A binder for this site has to satisfy two kinds of chemistry at once. The target, a ricin B lectin domain-containing protein from Arthrodermataceae, presents aromatic rings on its strands and a greasy N-terminal stretch, interspersed with charged side chains and exposed backbone that need polar partners. The starting design is a helical minibinder of 82 residues. All structures and effects described here are computed predictions, not measurements.

Target sequence: MHVASLVIALYAFAANVSAQKHPDYYTVIKNLQNGLNVTLNGTRRSVEFGAGSPCRYWKSYDAGNTKNWRYYGIAGSGYYVYLRYLKYLSGAIAQADTTAPSLFRLENDEHASYIISLETDATGQKLAWTAETNATDPRGNMIVKLRPYDRSDNQKFALTEEYINPDDC

Starting binder sequence: EEALLLAIASGDFETALNILREDDGNPSAYHVFILAVLRSDSPEAREMRARLRDAFRDNVTPEQVAALDDEGRAIYDRLMAA

Computed backbone of the complex, before any changes:
């Protein structure tokens, strides 16, 4: 019984994960305070802010129809990379990871979108995507940290759906 | 309210699978389930991976594998290589 049900679910997964069920669009994620896009830096395999990188087109997959939970990924040459946090605490830095994504929920007000981690910190506090300078990188690049969700200006994003066929990152 | 996603996050794969079966849920939720199973080191995850491999081997055709998108193929390759 358990095996038969697993097979049915896995068959539905295989049939539905094929190209027909994927959204026919990509998401560009811009921070409204810094005016930059969240990108994958292909050379460094890092998640960071950039102005016009072709690696700004993220696939977004909904994990539930009504809850707006999602994750983000970009196809690379011979692999698929997810945006992921390895820790869920203030100051955690988004990583490019081939093994698993982190999950996020969108919350909107009249001016912006906020991207909130499924996982809270140890005290149950909500954590949101937050644009900050990478203090330990001499390039002074901007990165995506988790910080307590408080709708601060550097937590304000605009998500745009683009119907394109971008090059592999 | 996000019972499925919380069960996956806690590594309770049997509860997550039961929720998926009963709701006939969002197809991409199975994707999140398989990724969580692949990431975990628990004995439960190792057993679930073996069950998933056997089910895929027995029931997923080469044509279906060829139809997978980039993400789906990456997941399939990881599962079948594990």
């Amino acid at each position: 019984m358990h095996v038969a049900s697993l097979v049915i679910a896995l068959y539905a997964f295989a049939a539905n994960v094929s190209a027909q069920k994927h959204p026919d669009y990509y998401t560009v994620i811009k921070n409204l305070q810094n005016g930059l896009n969240v990108t994958l830096n292909g050379t460094r395999r890092s998640v960071e802010f950039g102005a016009g990188s072709p690696c700004r087109y993220w696939k977004s997959y909904d994990a539930g129809n009504t809850k707006n939970w999602r994750y983000y990924g970009i196809a690379g040459s011979g692999y698929y990379v997810y945006l992921r946090y390895l820790k869920y605490l203030s100051g955690a830095i988004a990583q490019a990871d081939t093994t698993a994504p982190s999950l996020f929920r969108l919350e909107n007000d009249e001016h912006a979108s906020y991207i909130i981690s499924l996982e809270t910190d140890a005290t149950g506090q909500k954590l949101a995507w937050t644009a900050e300078t990478n203090a330990t990188d001499p390039r002074g690049n901007m990165i995506v940290k988790l910080r307590p969700y408080d709708r601060s200006d550097n937590q304000k994003f605009a998500l745009t759906e683009e119907y394109i066929n971008p090059d592999d990152c | 309210e996000e019972a499925l996603l919380l069960a996956i996050a806690s590594g309770d794969f049997e509860t997550a699978l039961n929720i998926l079966r009963e709701d006939d849920g969002n197809p991409s939720a199975y994707h999140v389930f398989i990724l969580a199973v692949l990431r975990s080191d628990s004995p439960e995850a190792r057993e679930m991976r073996a069950r998933l491999r056997d089910a895929f081997r027995d029931n997923v055709t080469p044509e279906q594998v060829a139809a997978l998108d980039d993400e789906g193929r990456a997941i399939y390759d990881r599962l079948m290589a594990a």

The first step combines p.Glu1Trp, p.Glu14Lys, p.Ser28Ala and p.Leu35Phe. In the binder, Glu1 grazes target Lys67 and Glu14 has no stable partner. On helix 3, Ser28 hydrogen-bonds to the backbone of target Asp62, and Leu35 rests against target Tyr82 and Pro101. Predicted affinity after these mutations stands below that of the starting design, which remains the current lead. The variant cannot be placed reliably. A lost hydrogen bond or an oversized ring could be responsible, but neither is isolated.

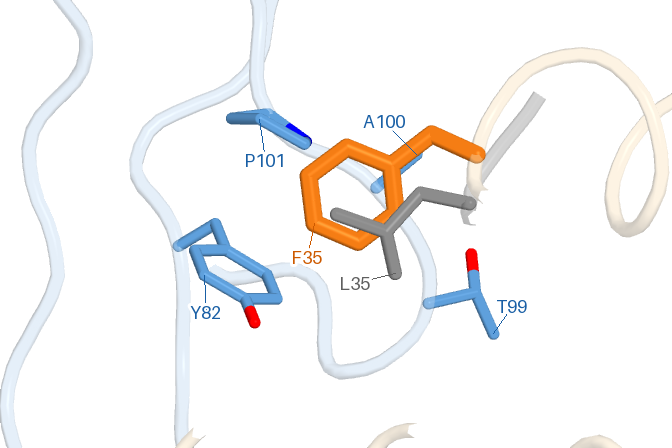
The p.Leu35Phe site beside target Tyr82 and Pro101, with the old side chain gray, the new one orange and target residues blue. Only one of the repeated predictions is pictured each time, with dashes for its possible hydrogen bonds; some don't hold up in repeat predictions, and the text doesn't count them.

The next step brings p.Ala29Trp, p.His31Val, p.Leu35Met and p.Asp69His. Binder Ala29 brushes target Ala63, His31 hydrogen-bonds to target Tyr71, Leu35 meets target Tyr82 and Pro101, and loop residue Asp69 hydrogen-bonds to target Tyr61. Introducing the set lowers predicted affinity, and it is dropped. No dependable binding mode emerges, perhaps because the target tyrosines lose polar partners.

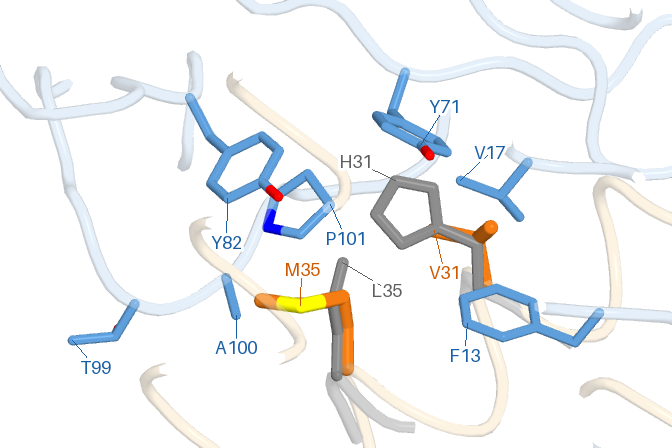
Mutations p.His31Val and p.Leu35Met, overlaid on the earlier design's pose, near target Tyr71, Tyr82 and Pro101.

On binder helix 6, p.Arg78Leu replaces an arginine that lies against target Thr99 and hydrogen-bonds to its backbone. Predicted affinity goes down, so arginine stays. The variant's placement is uncertain, but a leucine side chain cannot donate that hydrogen bond, a plausible cause.

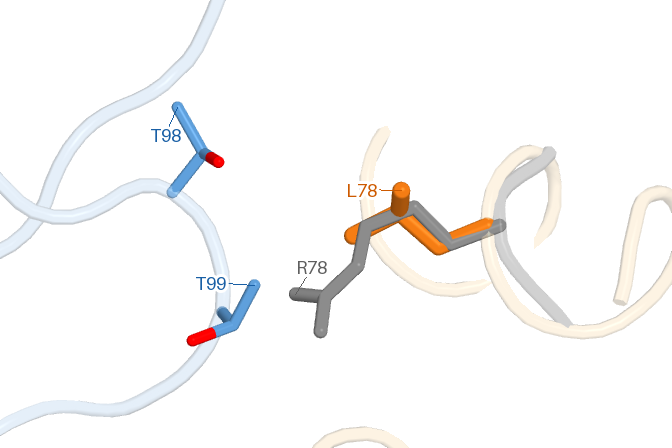
The p.Arg78Leu site with target Thr98 and Thr99.

On binder helix 3, p.Val32Leu lengthens a side chain that touches target Tyr71. Versus the current lead, this variant is predicted to be the stronger binder, and it takes over. Leu32 keeps that contact and also reaches target Pro101 and Leu103, suggesting that the extra carbon fills spare hydrophobic space. Nearby, binder His31 gains a hydrogen bond to target Tyr82, while binder Asp69 loses its bond to target Tyr61.

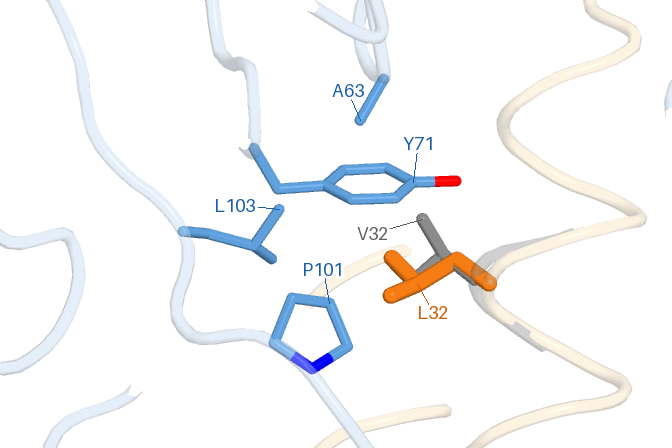
Mutation p.Val32Leu among target Ala63, Tyr71, Pro101 and Leu103.

In the same helix, p.Tyr30Val removes a ring lying on target Ala9 and Ala12. Computed affinity stands about level with that of the current lead, which is retained. Valine only skims target Ala9 and the binder shifts position, so the ring appears dispensable here.

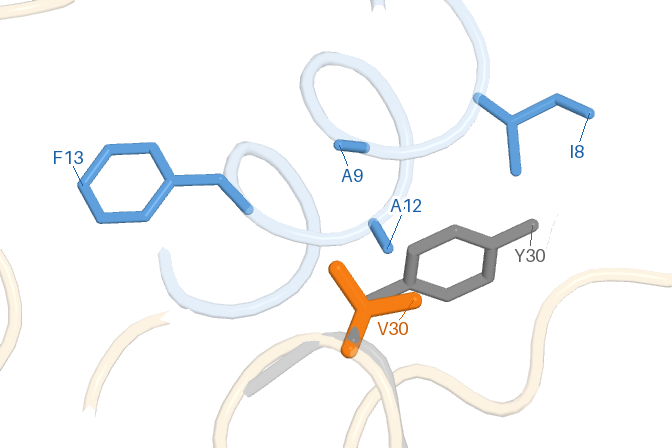
The p.Tyr30Val site near target Ala9 and Ala12.

On binder helix 4, p.Phe56Ile changes a residue in contact with target Leu10. Introducing it keeps predicted affinity roughly where it is, and the lead is unchanged. Isoleucine settles against target Phe13 instead, so one hydrophobic contact may substitute for another.

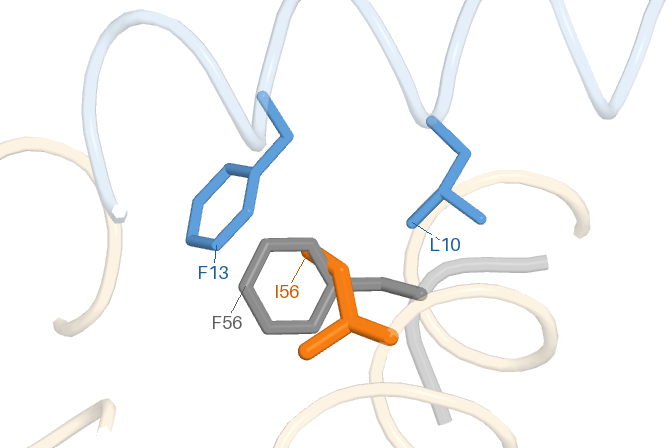
Mutation p.Phe56Ile with target Leu10 and Phe13.

On binder helix 2, p.Leu17Glu puts a charge where leucine meets target Leu6. Predicted affinity stays about the same, and leucine is retained. Glutamate hardly reaches target Ser5 and Leu6, and contacts gained elsewhere may offset those lost at target Tyr61 and Tyr71.

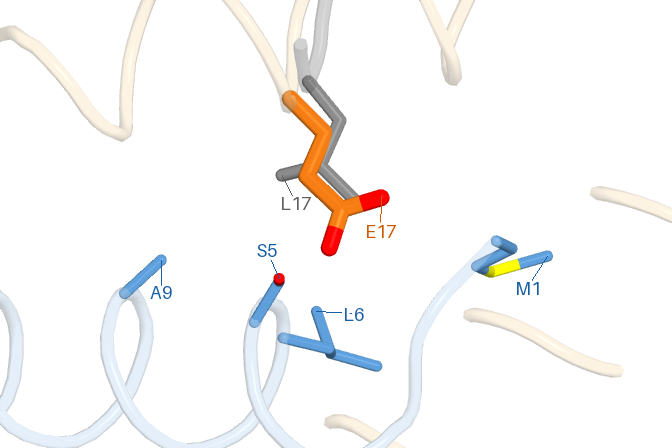
The p.Leu17Glu site beside target Ser5 and Leu6.

Another step joins p.Glu14Met, p.Asn26Gly, p.Leu35Ile and p.Arg39Glu. Binder Glu14 has no lasting contact, loop residue Asn26 hydrogen-bonds to the backbone of target Asp62, and Leu35 touches target Tyr82. Binder Arg39, on helix 3, lies against target Ala100 and the similarly charged Arg84. Versus the current lead, the variant is predicted to be a much weaker binder and is discarded. It has no trustworthy pose. Reversing the charge looks attractive, but any benefit may be outweighed by losing the asparagine's bond or placing a β-branched residue in the helix.

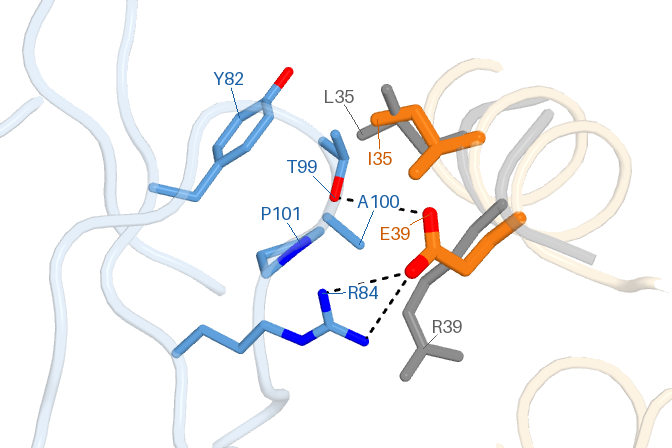
Mutations p.Arg39Glu and p.Leu35Ile near target Tyr82, Arg84 and Ala100.

The pair p.Ser28Asp and p.Tyr30Pro alters the start of helix 3. Binder Ser28 now touches target Tyr61 and hydrogen-bonds to target Gln20 and, through its backbone, Tyr71. Binder Tyr30 covers target Ala9 and Ala12. Modelled affinity stands below that of the current lead, so the pair is set aside. Asp28 bonds to the backbone of target Asp62, while Pro30 meets target Leu10, Tyr11 and Ala14 in a shifted pose. Proline may distort the helix, though its effect is not isolated.

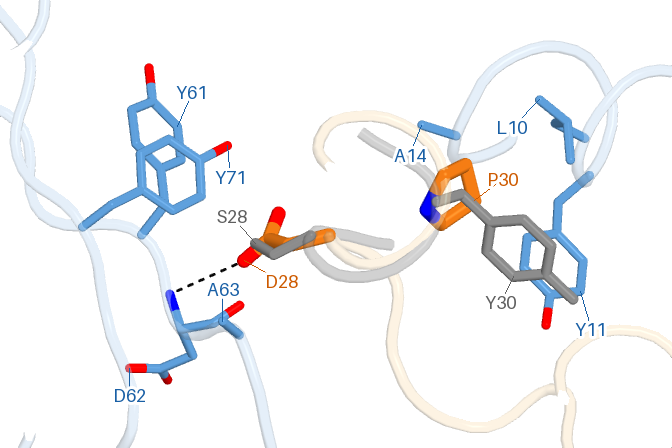
Mutations p.Ser28Asp and p.Tyr30Pro with target Leu10, Tyr11, Tyr61 and Asp62.

Next come p.Leu5Val and p.Arg39His. Binder Leu5, on helix 1, leans on target Trp69, and Arg39 still adjoins target Arg84 and Ala100. Introducing both raises predicted affinity, and they join Leu32 in the lead. Val5 touches target Trp69 and Leu118, while His39 hydrogen-bonds to target Arg84 and Thr99 and stays against Ala100. A mostly neutral histidine plausibly replaces repulsion with polar pairing, but valine may share the credit.

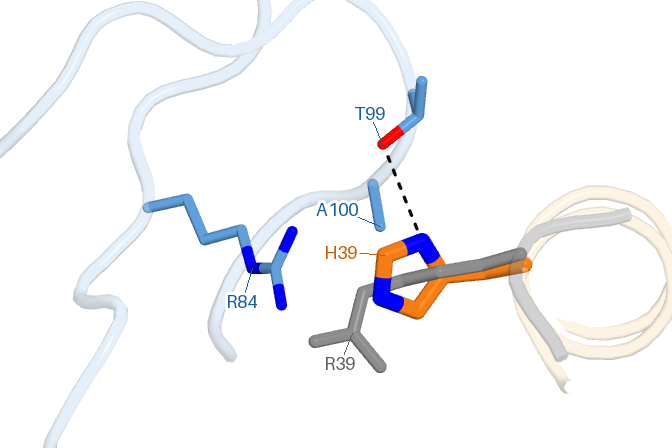
The p.Arg39His site with target Arg84, Thr99 and Ala100.

With p.Arg78Gln, a shorter, neutral amide replaces the binder arginine bonded to the backbone of target Thr99. Predicted affinity goes down, and the lead holds. Glutamine finds no consistent partner, the pose moves, and binder His39 loses its hydrogen bonds. Together with the leucine result, this suggests that arginine's reach and charged donor group matter.

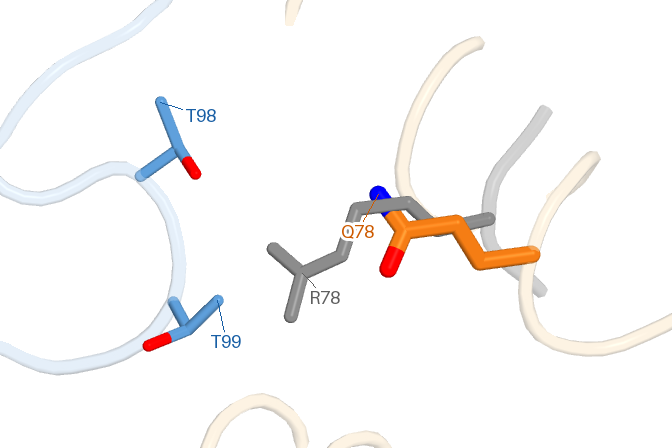
Mutation p.Arg78Gln beside target Thr98 and Thr99.

The mutation p.Leu17Arg revisits helix 2, where leucine touches target Ile8 in the current lead. The variant is expected to be a far weaker binder and is not kept. Arg17 hydrogen-bonds to target His2, while contacts with target Leu6 and Lys67 disappear elsewhere. Since glutamate is tolerated in an earlier lead, positive charge or bulk may be the trouble, but the contacts do not explain so large a drop.

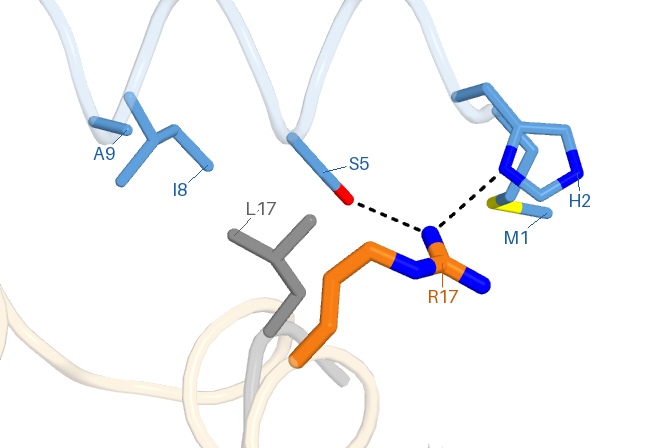
The p.Leu17Arg site near target His2, Ser5 and Ile8.

On binder helix 6, p.Gly72Arg adds a side chain where there is no persistent target contact. Predicted affinity stands above that of the current lead, and the mutation is carried forward. Arg72 lies against target Phe13. Arginine pairs well with aromatic rings and favors helices more than glycine does, and either property could help.

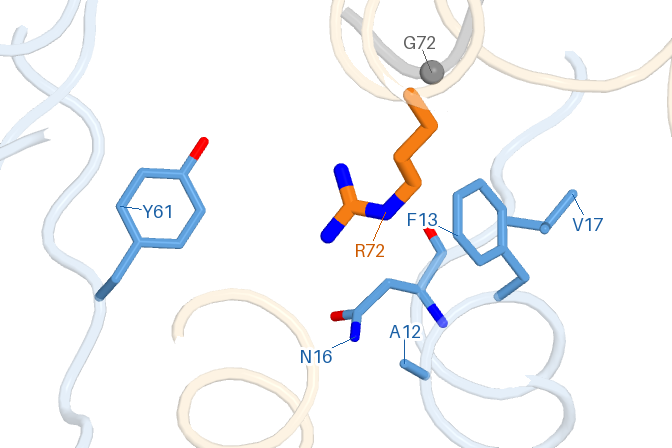
Mutation p.Gly72Arg with target Phe13, Asn16 and Val17.

The following step combines p.Glu2Asp, p.Gly25Val, p.Ser28Asp and p.Leu68Met. In the binder's loops, Glu2 touches target Gly64 and Trp69 and hydrogen-bonds to target Asn65 and Thr66, Gly25 has no regular partner, and Leu68 grazes target Phe13. Binder Ser28 contacts target Tyr61, Asp62 and Tyr71. Introducing the set raises computed affinity, and all four enter the lead. Asp2 preserves the glutamate's contacts, Val25 remains unengaged, Asp28 adds a hydrogen bond to the backbone of target Asp62, and Met68 sits more fully on target Phe13. Those added contacts may explain the gain, though no mutation is tested alone.

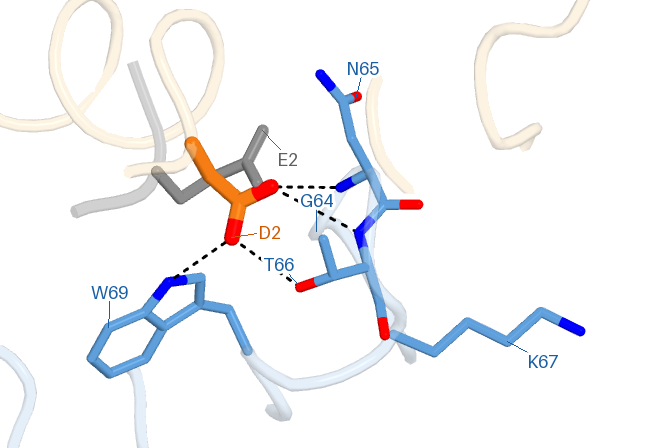
The p.Glu2Asp site with target Gly64, Asn65, Thr66 and Trp69.

The pair p.Phe56Leu and p.Ile75Lys changes binder Phe56, now against target Ala9, Leu10 and Phe13, and binder Ile75, which meets target Phe13 from helix 6. Predicted affinity goes down sharply, and neither is kept. Both new side chains touch target Phe13, but Leu56 misses target Ala9 and Leu10, and binder His31 loses its bond to target Tyr71. Isoleucine's earlier tolerance at position 56 casts suspicion on lysine's charge in a greasy patch, without proving it responsible.

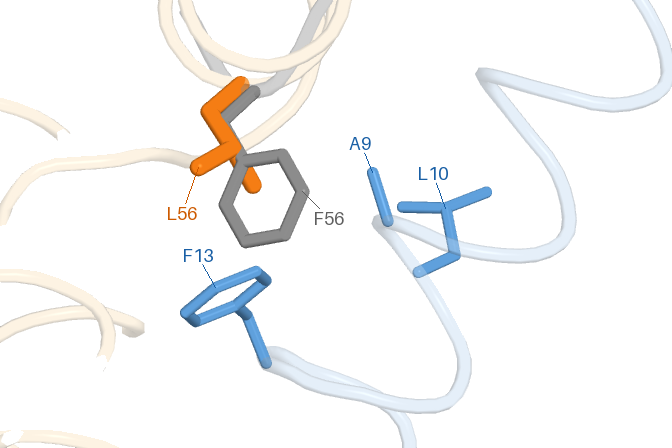
Mutation p.Phe56Leu with target Ala9, Leu10 and Phe13.

The best design overall carries p.Glu2Asp, p.Leu5Val, p.Gly25Val, p.Ser28Asp, p.Val32Leu, p.Arg39His, p.Leu68Met and p.Gly72Arg. It is predicted to bind far better than the start, with a confidently modelled interface.

Final binder sequence: EDALVLAIASGDFETALNILREDDVNPDAYHLFILAVLHSDSPEAREMRARLRDAFRDNVTPEQVAAMDDERRAIYDRLMAA

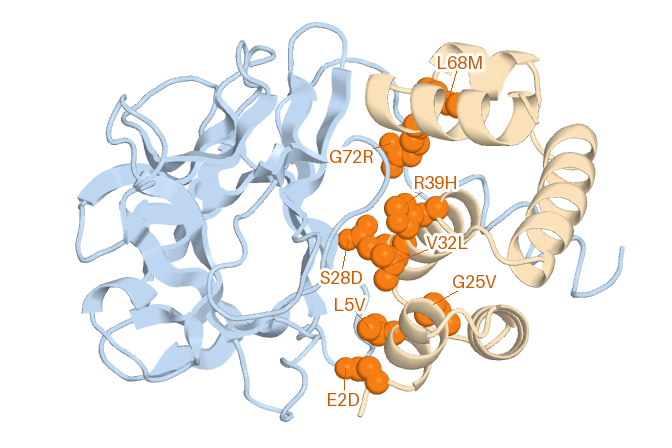
The whole final complex, with the target pale blue, the binder pale orange and side chains that differ from the start as orange spheres.

The predictions favor a binder whose helix 3 fits the target's tyrosine-rich surface, with His31 hydrogen-bonding there and leucines at 32 and 35 supplying hydrophobic contact. Binder Ile34, Phe56, Met68, Arg72 and Ile75 gather around target Phe13, where nonpolar side chains and arginine's long arm appear welcome. Of the gains, only Leu32 and Arg72 are demonstrated individually.

Around this core, the predictions favor polar partners for the target's backbone at binder positions 2, 26, 28 and especially Arg78, along with histidine at 39 facing target Arg84. They disfavor arginine at binder position 17 and leucine or glutamine at 78. Less certainly, because the evidence comes from combined mutations, they also disfavor proline at 30, lysine at 75 and replacing Leu35.